Biochemist: The target is an HNH domain-containing protein from Eubacteriales.

Target sequence: MARSIMQVGRYCYICKKEYNLYTTTNLEEHHVFGGPLRSLSEHYGLKVYLCHRHHNEPPTGVHFDATARWRLERDAKRAFDQRHGAGMLDKLIKKVQEDKADAV

Starting minibinder: MSKEKREQIIKRSLELLKDEDNDDKMYEFFAIVKELAKSKSGREVIRELIKILKKMDDKYQLLIRELRRMLQ

Backbone model:
């Protein structure tokens, strides 16, 4: 299992980032890019810990709040591109979508 | 929804997206999309926006993915 490139340690990423709160209990691992991209998220460490409130609880969880989800994805993109080159996450996502279209 | 309203929404949306790092503009953009997703005509506007973004630049791949998720 790859280590996260987005955080060091076990705390709710959103609590710390958005509210400067250090939440260490009831954490759930969240792969920033799910579904067809889950293995990409695991391989490149595009994953964080989130408390239940910010992971899967309406209205603030990333599965229910598009703005919160976008911020997390933007952070993951920045972390990825910092390591692998500017624009590289978008190129990889485009390639995955092109490979999916070809496989059909 | 009227053609004029649709065009205004698309124009505003594209203007907001010029600064993806501006949190206030992105809040407004996603508020617009959330309201659009509630109706059949609004969802058609989201699909049109996706088509426009695909033609404009390869840099919008992540954003297009998010818009598709909001249509599900």
């Amino acid at each position: 299992m790859a280590r996260s490139i987005m955080q060091v340690g076990r705390y709710c990423y959103i609590c710390k980032k958005e509210y400067n709160l250090y939440t260490t209990t009831n954490l759930e691992e969240h792969h920033v890019f799910g579904g067809p991209l889950r293995s990409l998220s695991e391989h490149y460490g595009l994953k964080v810990y989130l408390c239940h409130r910010h992971h899967n609880e309406p209205p603030t969880g990333v599965h229910f709040d598009a703005t919160a989800r976008w911020r997390l994805e933007r952070d993951a993109k920045r972390a990825f591109d910092q390591r692998h080159g500017a624009g590289m996450l978008d190129k990889l996502i485009k390639k995955v979508q092109e490979d999916k279209a070809d496989a059909v | 929804m009227s053609k004029e309203k649709r065009e205004q929404i698309i124009k505003r949306s594209l203007e907001l997206l010029k600064d993806e790092d501006n949190d206030d503009k992105m809040y407004e953009f996603f508020a617009i999309v959330k309201e659009l997703a509630k109706s059949k005509s609004g969802r058609e506007v989201i699909r049109e926006l996706i088509k426009i973004l695909k033609k404009m630049d390869d840099k919008y791949q992540l954003l297009i993915r998010e818009l598709r998720r909001m249509l599900q």

Structural biologist: All structures and effects on binding here are computed, not measured.

Biochemist: What does the binder mutation D23Y do?

Structural biologist: The prediction hardly moves, so the starting design remains the template. In helix 2, D23 forms salt bridges with target R71 and R74. Tyrosine exchanges them for packing against target T67 and R71, while binder E20 picks up a bridge to R74, which may compensate.

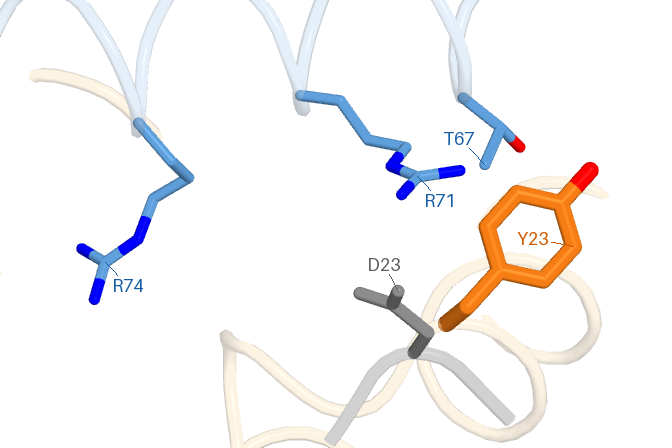
D23Y, with the old side chain gray, the new one orange, and target T67, R71 and R74 blue. Throughout, dashed lines are the polar contacts of just the one model drawn; some don't hold up in repeat predictions, and the text doesn't count them.

Biochemist: And K59Y, in a loop?

Structural biologist: It is disfavored by the calculation. Lysine only grazes target K77 and D90, and the tyrosine candidate cannot be placed reliably, so the contacts offer no explanation.

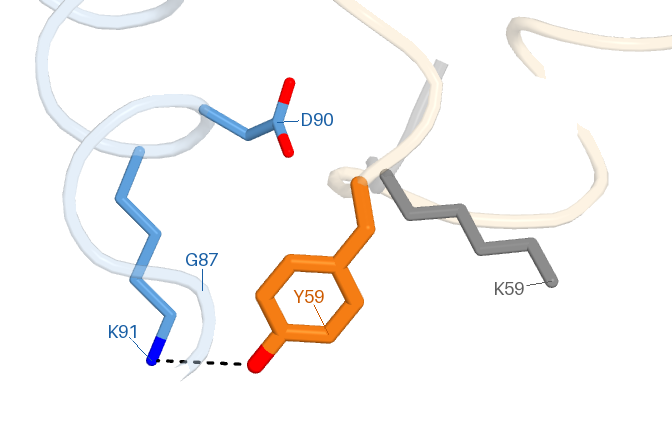
K59Y with target G87, D90 and K91.

Biochemist: How about L63I, in helix 4?

Structural biologist: That is a predicted gain, and it becomes the template. Both side chains rest against target W70. Isoleucine branches nearer the backbone and may fit the ring better, though no new contact appears.

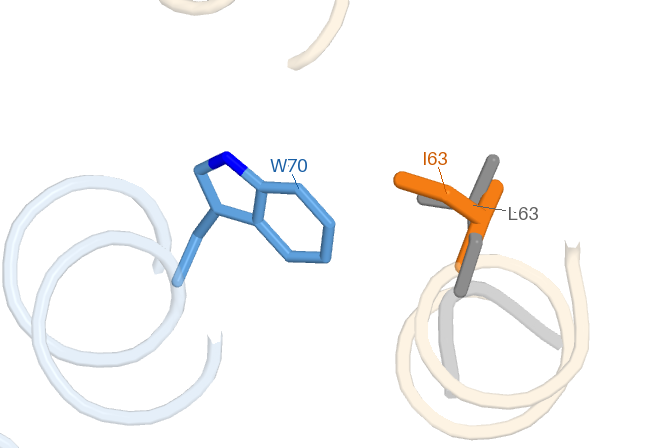
L63I beside target W70.

Biochemist: What happens with E66Y, in the same helix?

Structural biologist: The modelled interface improves, and the mutation is kept. Glutamate pairs with target R69 but sits near the negative target E73. Tyrosine instead lies against target A66 and W70. Nonpolar contact and relief from repulsion probably outweigh the lost salt bridge.

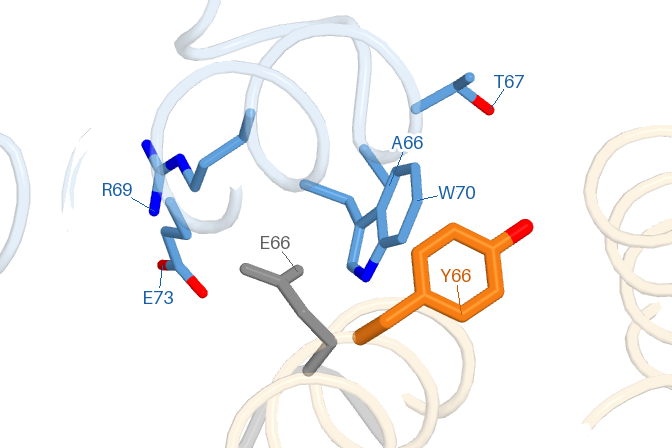
E66Y among target A66, R69, W70 and E73.

Biochemist: What about the loop mutation D58S?

Structural biologist: The calculation is indifferent, so D58 stays. Serine gives up a salt bridge to target K94, while binder Q61 gains contact with target I93 and K94, perhaps offsetting it.

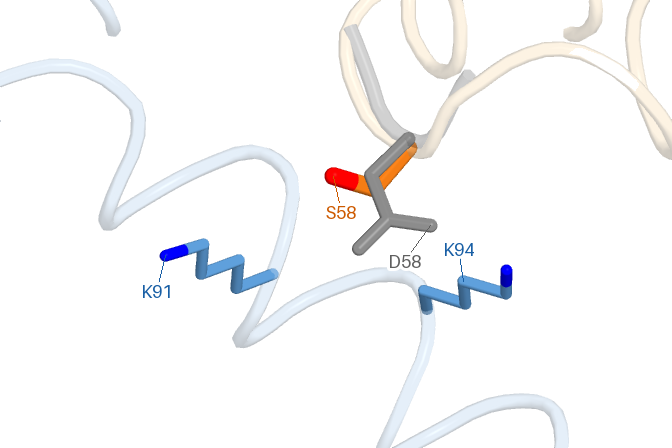
D58S near target K91 and K94.

Biochemist: And E20Q, in another loop?

Structural biologist: It is expected to help and joins the template. In the preceding template, glutamate only brushes target W70, R74 and K77; glutamine makes a backbone hydrogen bond to R74. Since that bond uses the backbone, the side chain may act by adjusting the loop.

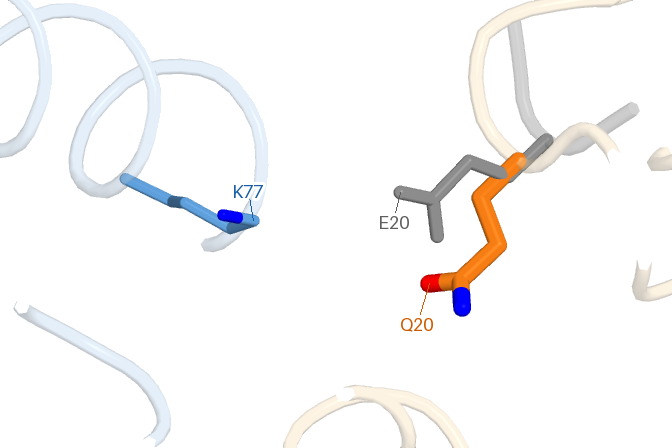
E20Q beside target K77.

Biochemist: How does R69I fare, in the binder's helix 4?

Structural biologist: It gives a large predicted loss. Binder R69 forms a salt bridge with target E73, despite lying near the target's own R69. Isoleucine makes no lasting contact, and binder L62 and R65 also lose packing against E73. The charge pair seems worth the nearby repulsion.

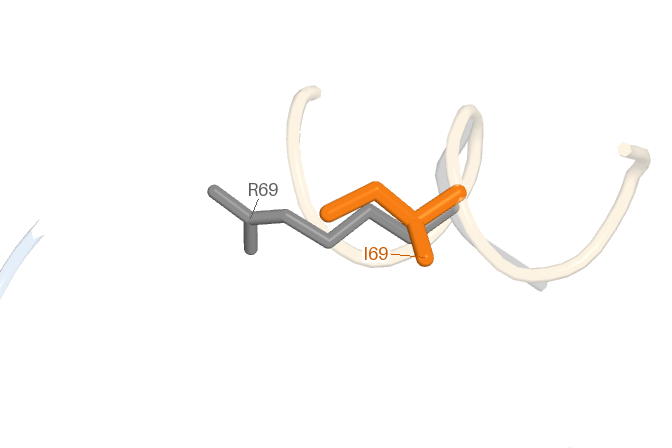
R69I, with the old binder overlaid on the new pose and no target residue close enough to draw.

Biochemist: What does D58S do on the current template?

Structural biologist: Again there is no clear predicted change, and it is left out. Here aspartate only skims the target, and serine's contact with target D90 seems to add little.

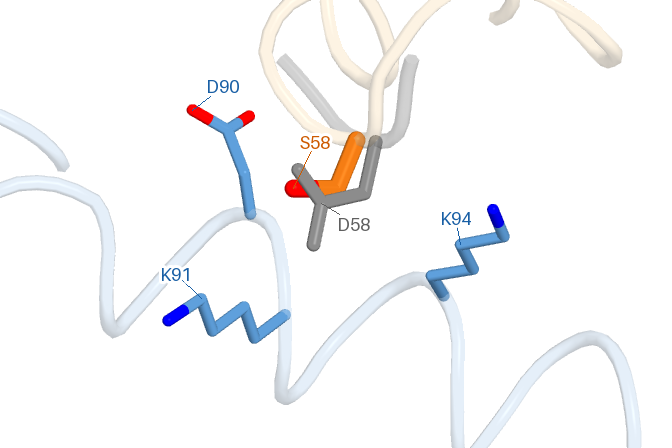
D58S with target D90, K91 and K94.

Biochemist: Back at binder position 20, what about Q20W?

Structural biologist: The calculation strongly disfavors it. Tryptophan keeps the backbone bond to target R74 and adds packing against target W70, R74 and K77, so the contacts don't explain the result. Its bulk may be awkward for this loop.

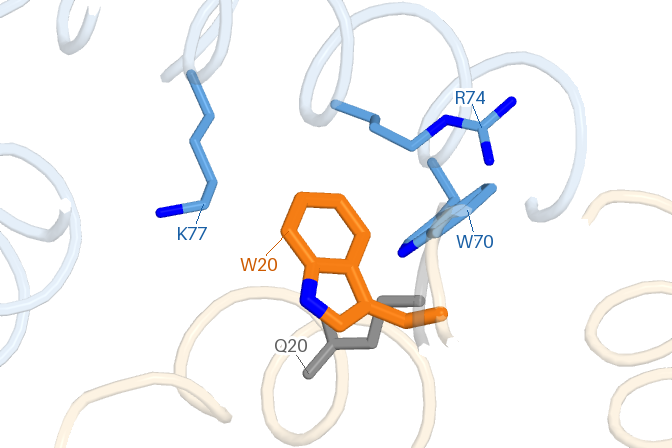
Q20W among target W70, R74 and K77.

Biochemist: And Y66T?

Structural biologist: That is expected to hurt. Threonine still reaches target A66 and W70, but probably covers them less fully than a ring does. Binder R65 also loses packing against target F33 and E73.

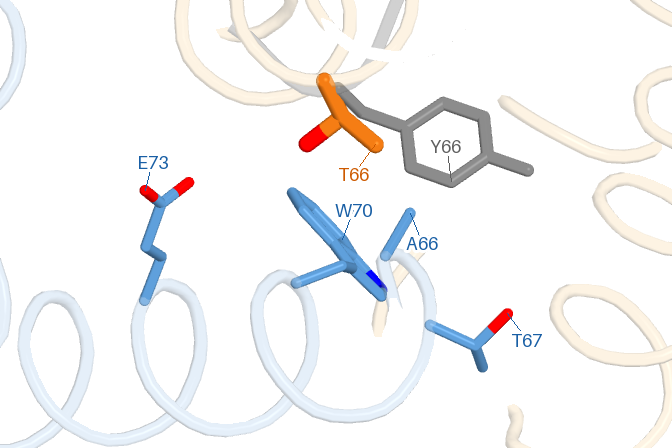
Y66T with target A66, T67, W70 and E73.

Biochemist: What comes of L62F, in helix 4?

Structural biologist: The modelled interface deteriorates. Phenylalanine retains leucine's contacts with target F33, E73 and K77 and extends to L89 and I93. However, binder Q61 loses packing against target K94, and binder R65 against F33, suggesting that the ring displaces its neighbours.

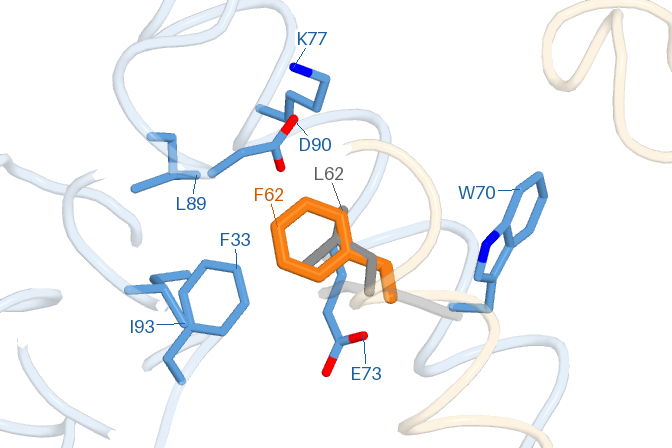
L62F among target F33, E73, K77, L89 and I93.

Biochemist: How about R65P?

Structural biologist: The predicted loss is large. Arginine leans against target F33 and forms a salt bridge with target E73. Proline cannot supply that charge and may distort helix 4, though this candidate's position on the target is too uncertain to tell.

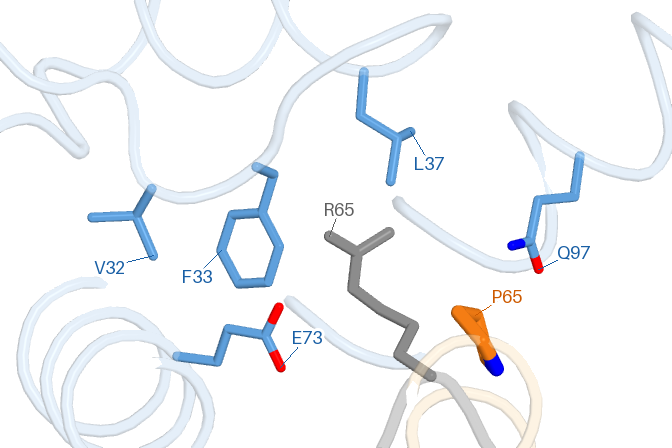
R65P with target F33, L37 and E73.

Biochemist: And M70L, further along that helix?

Structural biologist: It comes out about level in the calculation, so M70 stays. Methionine scarcely reaches target A66 and leucine has no persistent partner, consistent with a peripheral position.

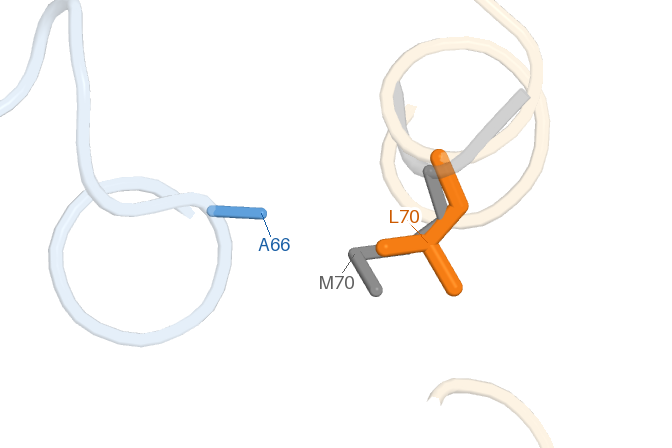
M70L near target A66.

Biochemist: What does Y27N do in helix 2?

Structural biologist: This candidate is favored by the calculation and becomes the template. Tyrosine makes only glancing contact with target T67 and R71, whereas asparagine hydrogen-bonds to R71. Its short amide appears better placed to accept a bond from the arginine.

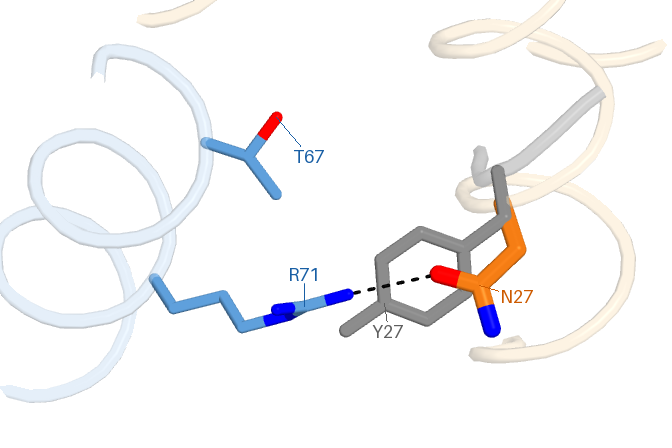
Y27N beside target T67 and R71.

Biochemist: What about S39T?

Structural biologist: It is predicted to be neutral and is not kept. Neither residue at this loop position holds a contact with the target.

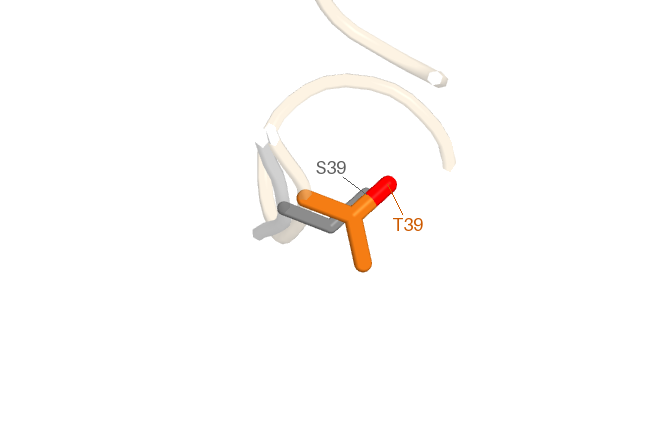
S39T, with no target residue near enough to draw.

Biochemist: And L62G?

Structural biologist: The prediction is essentially unchanged, so leucine stays. Glycine gives up the packing against target F33, E73 and K77, and the contacts don't show why that is tolerated. Together with L62F, this suggests that excess bulk matters more here than lost contact.

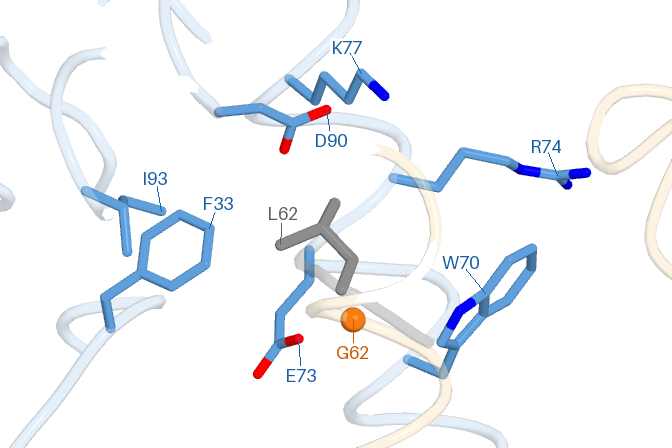
L62G with target F33, W70, E73 and K77.

Biochemist: How does R65F fare?

Structural biologist: The modelled interface deteriorates sharply. Phenylalanine meets target P36 and L37 instead of F33 and E73, and binder N27, F30 and Y66 each lose a contact too. Both replacements for R65 remove the charge that pairs with E73, a plausible shared cause.

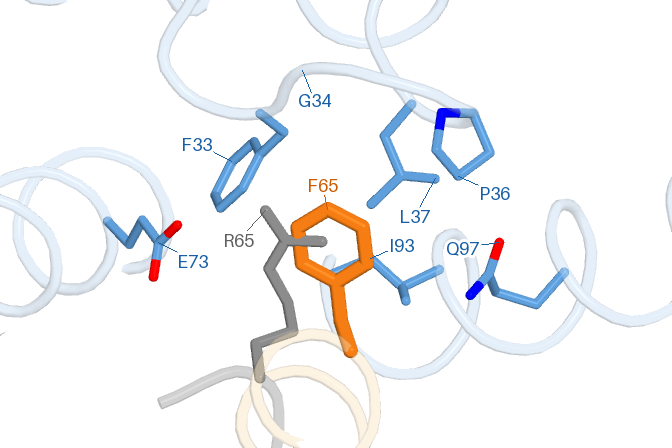
R65F among target F33, P36, L37 and E73.

Biochemist: Which candidate is best overall?

Structural biologist: The one carrying E20Q+Y27N+L63I+E66Y, a large predicted gain over the start, with a confidently modelled interface.

Its sequence: MSKEKREQIIKRSLELLKDQDNDDKMNEFFAIVKELAKSKSGREVIRELIKILKKMDDKYQLIIRYLRRMLQ

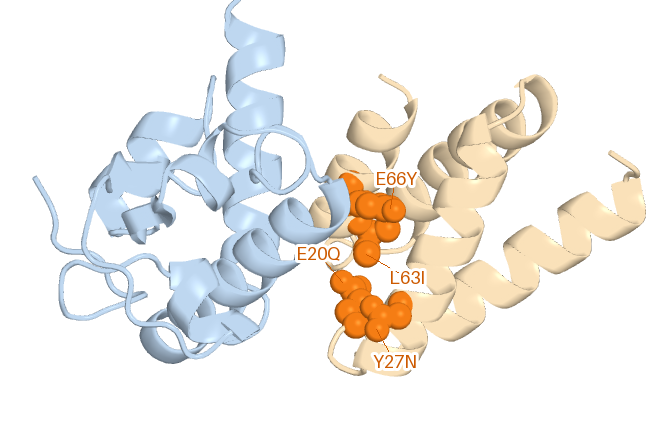
The final complex, with the target pale blue, the binder pale orange, and the side chains of E20Q+Y27N+L63I+E66Y as orange spheres.

Biochemist: So what does this target want from a binder?

Structural biologist: The predictions favor a nonpolar cluster around target W70, built from binder M26, F30, I63 and Y66. Isoleucine is preferred to leucine at 63, and tyrosine to glutamate or threonine at 66. Beside that cluster, they favor arginines at binder 65 and 69, both paired with target E73.

Toward target R74 and R71, they favor neutral amides, binder Q20 and N27. Binder D21, D23 and D58 pair with target R78, R74 and K94, although the replacements at 23 and 58 change little. Binder D21, M26 and F30 are never varied, so their roles rest on modelled contacts alone.

In the binder, the predictions argue against removing either of those arginines, or placing tryptophan at 20, tyrosine at 59 or phenylalanine at 62. Touching more of the target does not by itself improve predicted binding.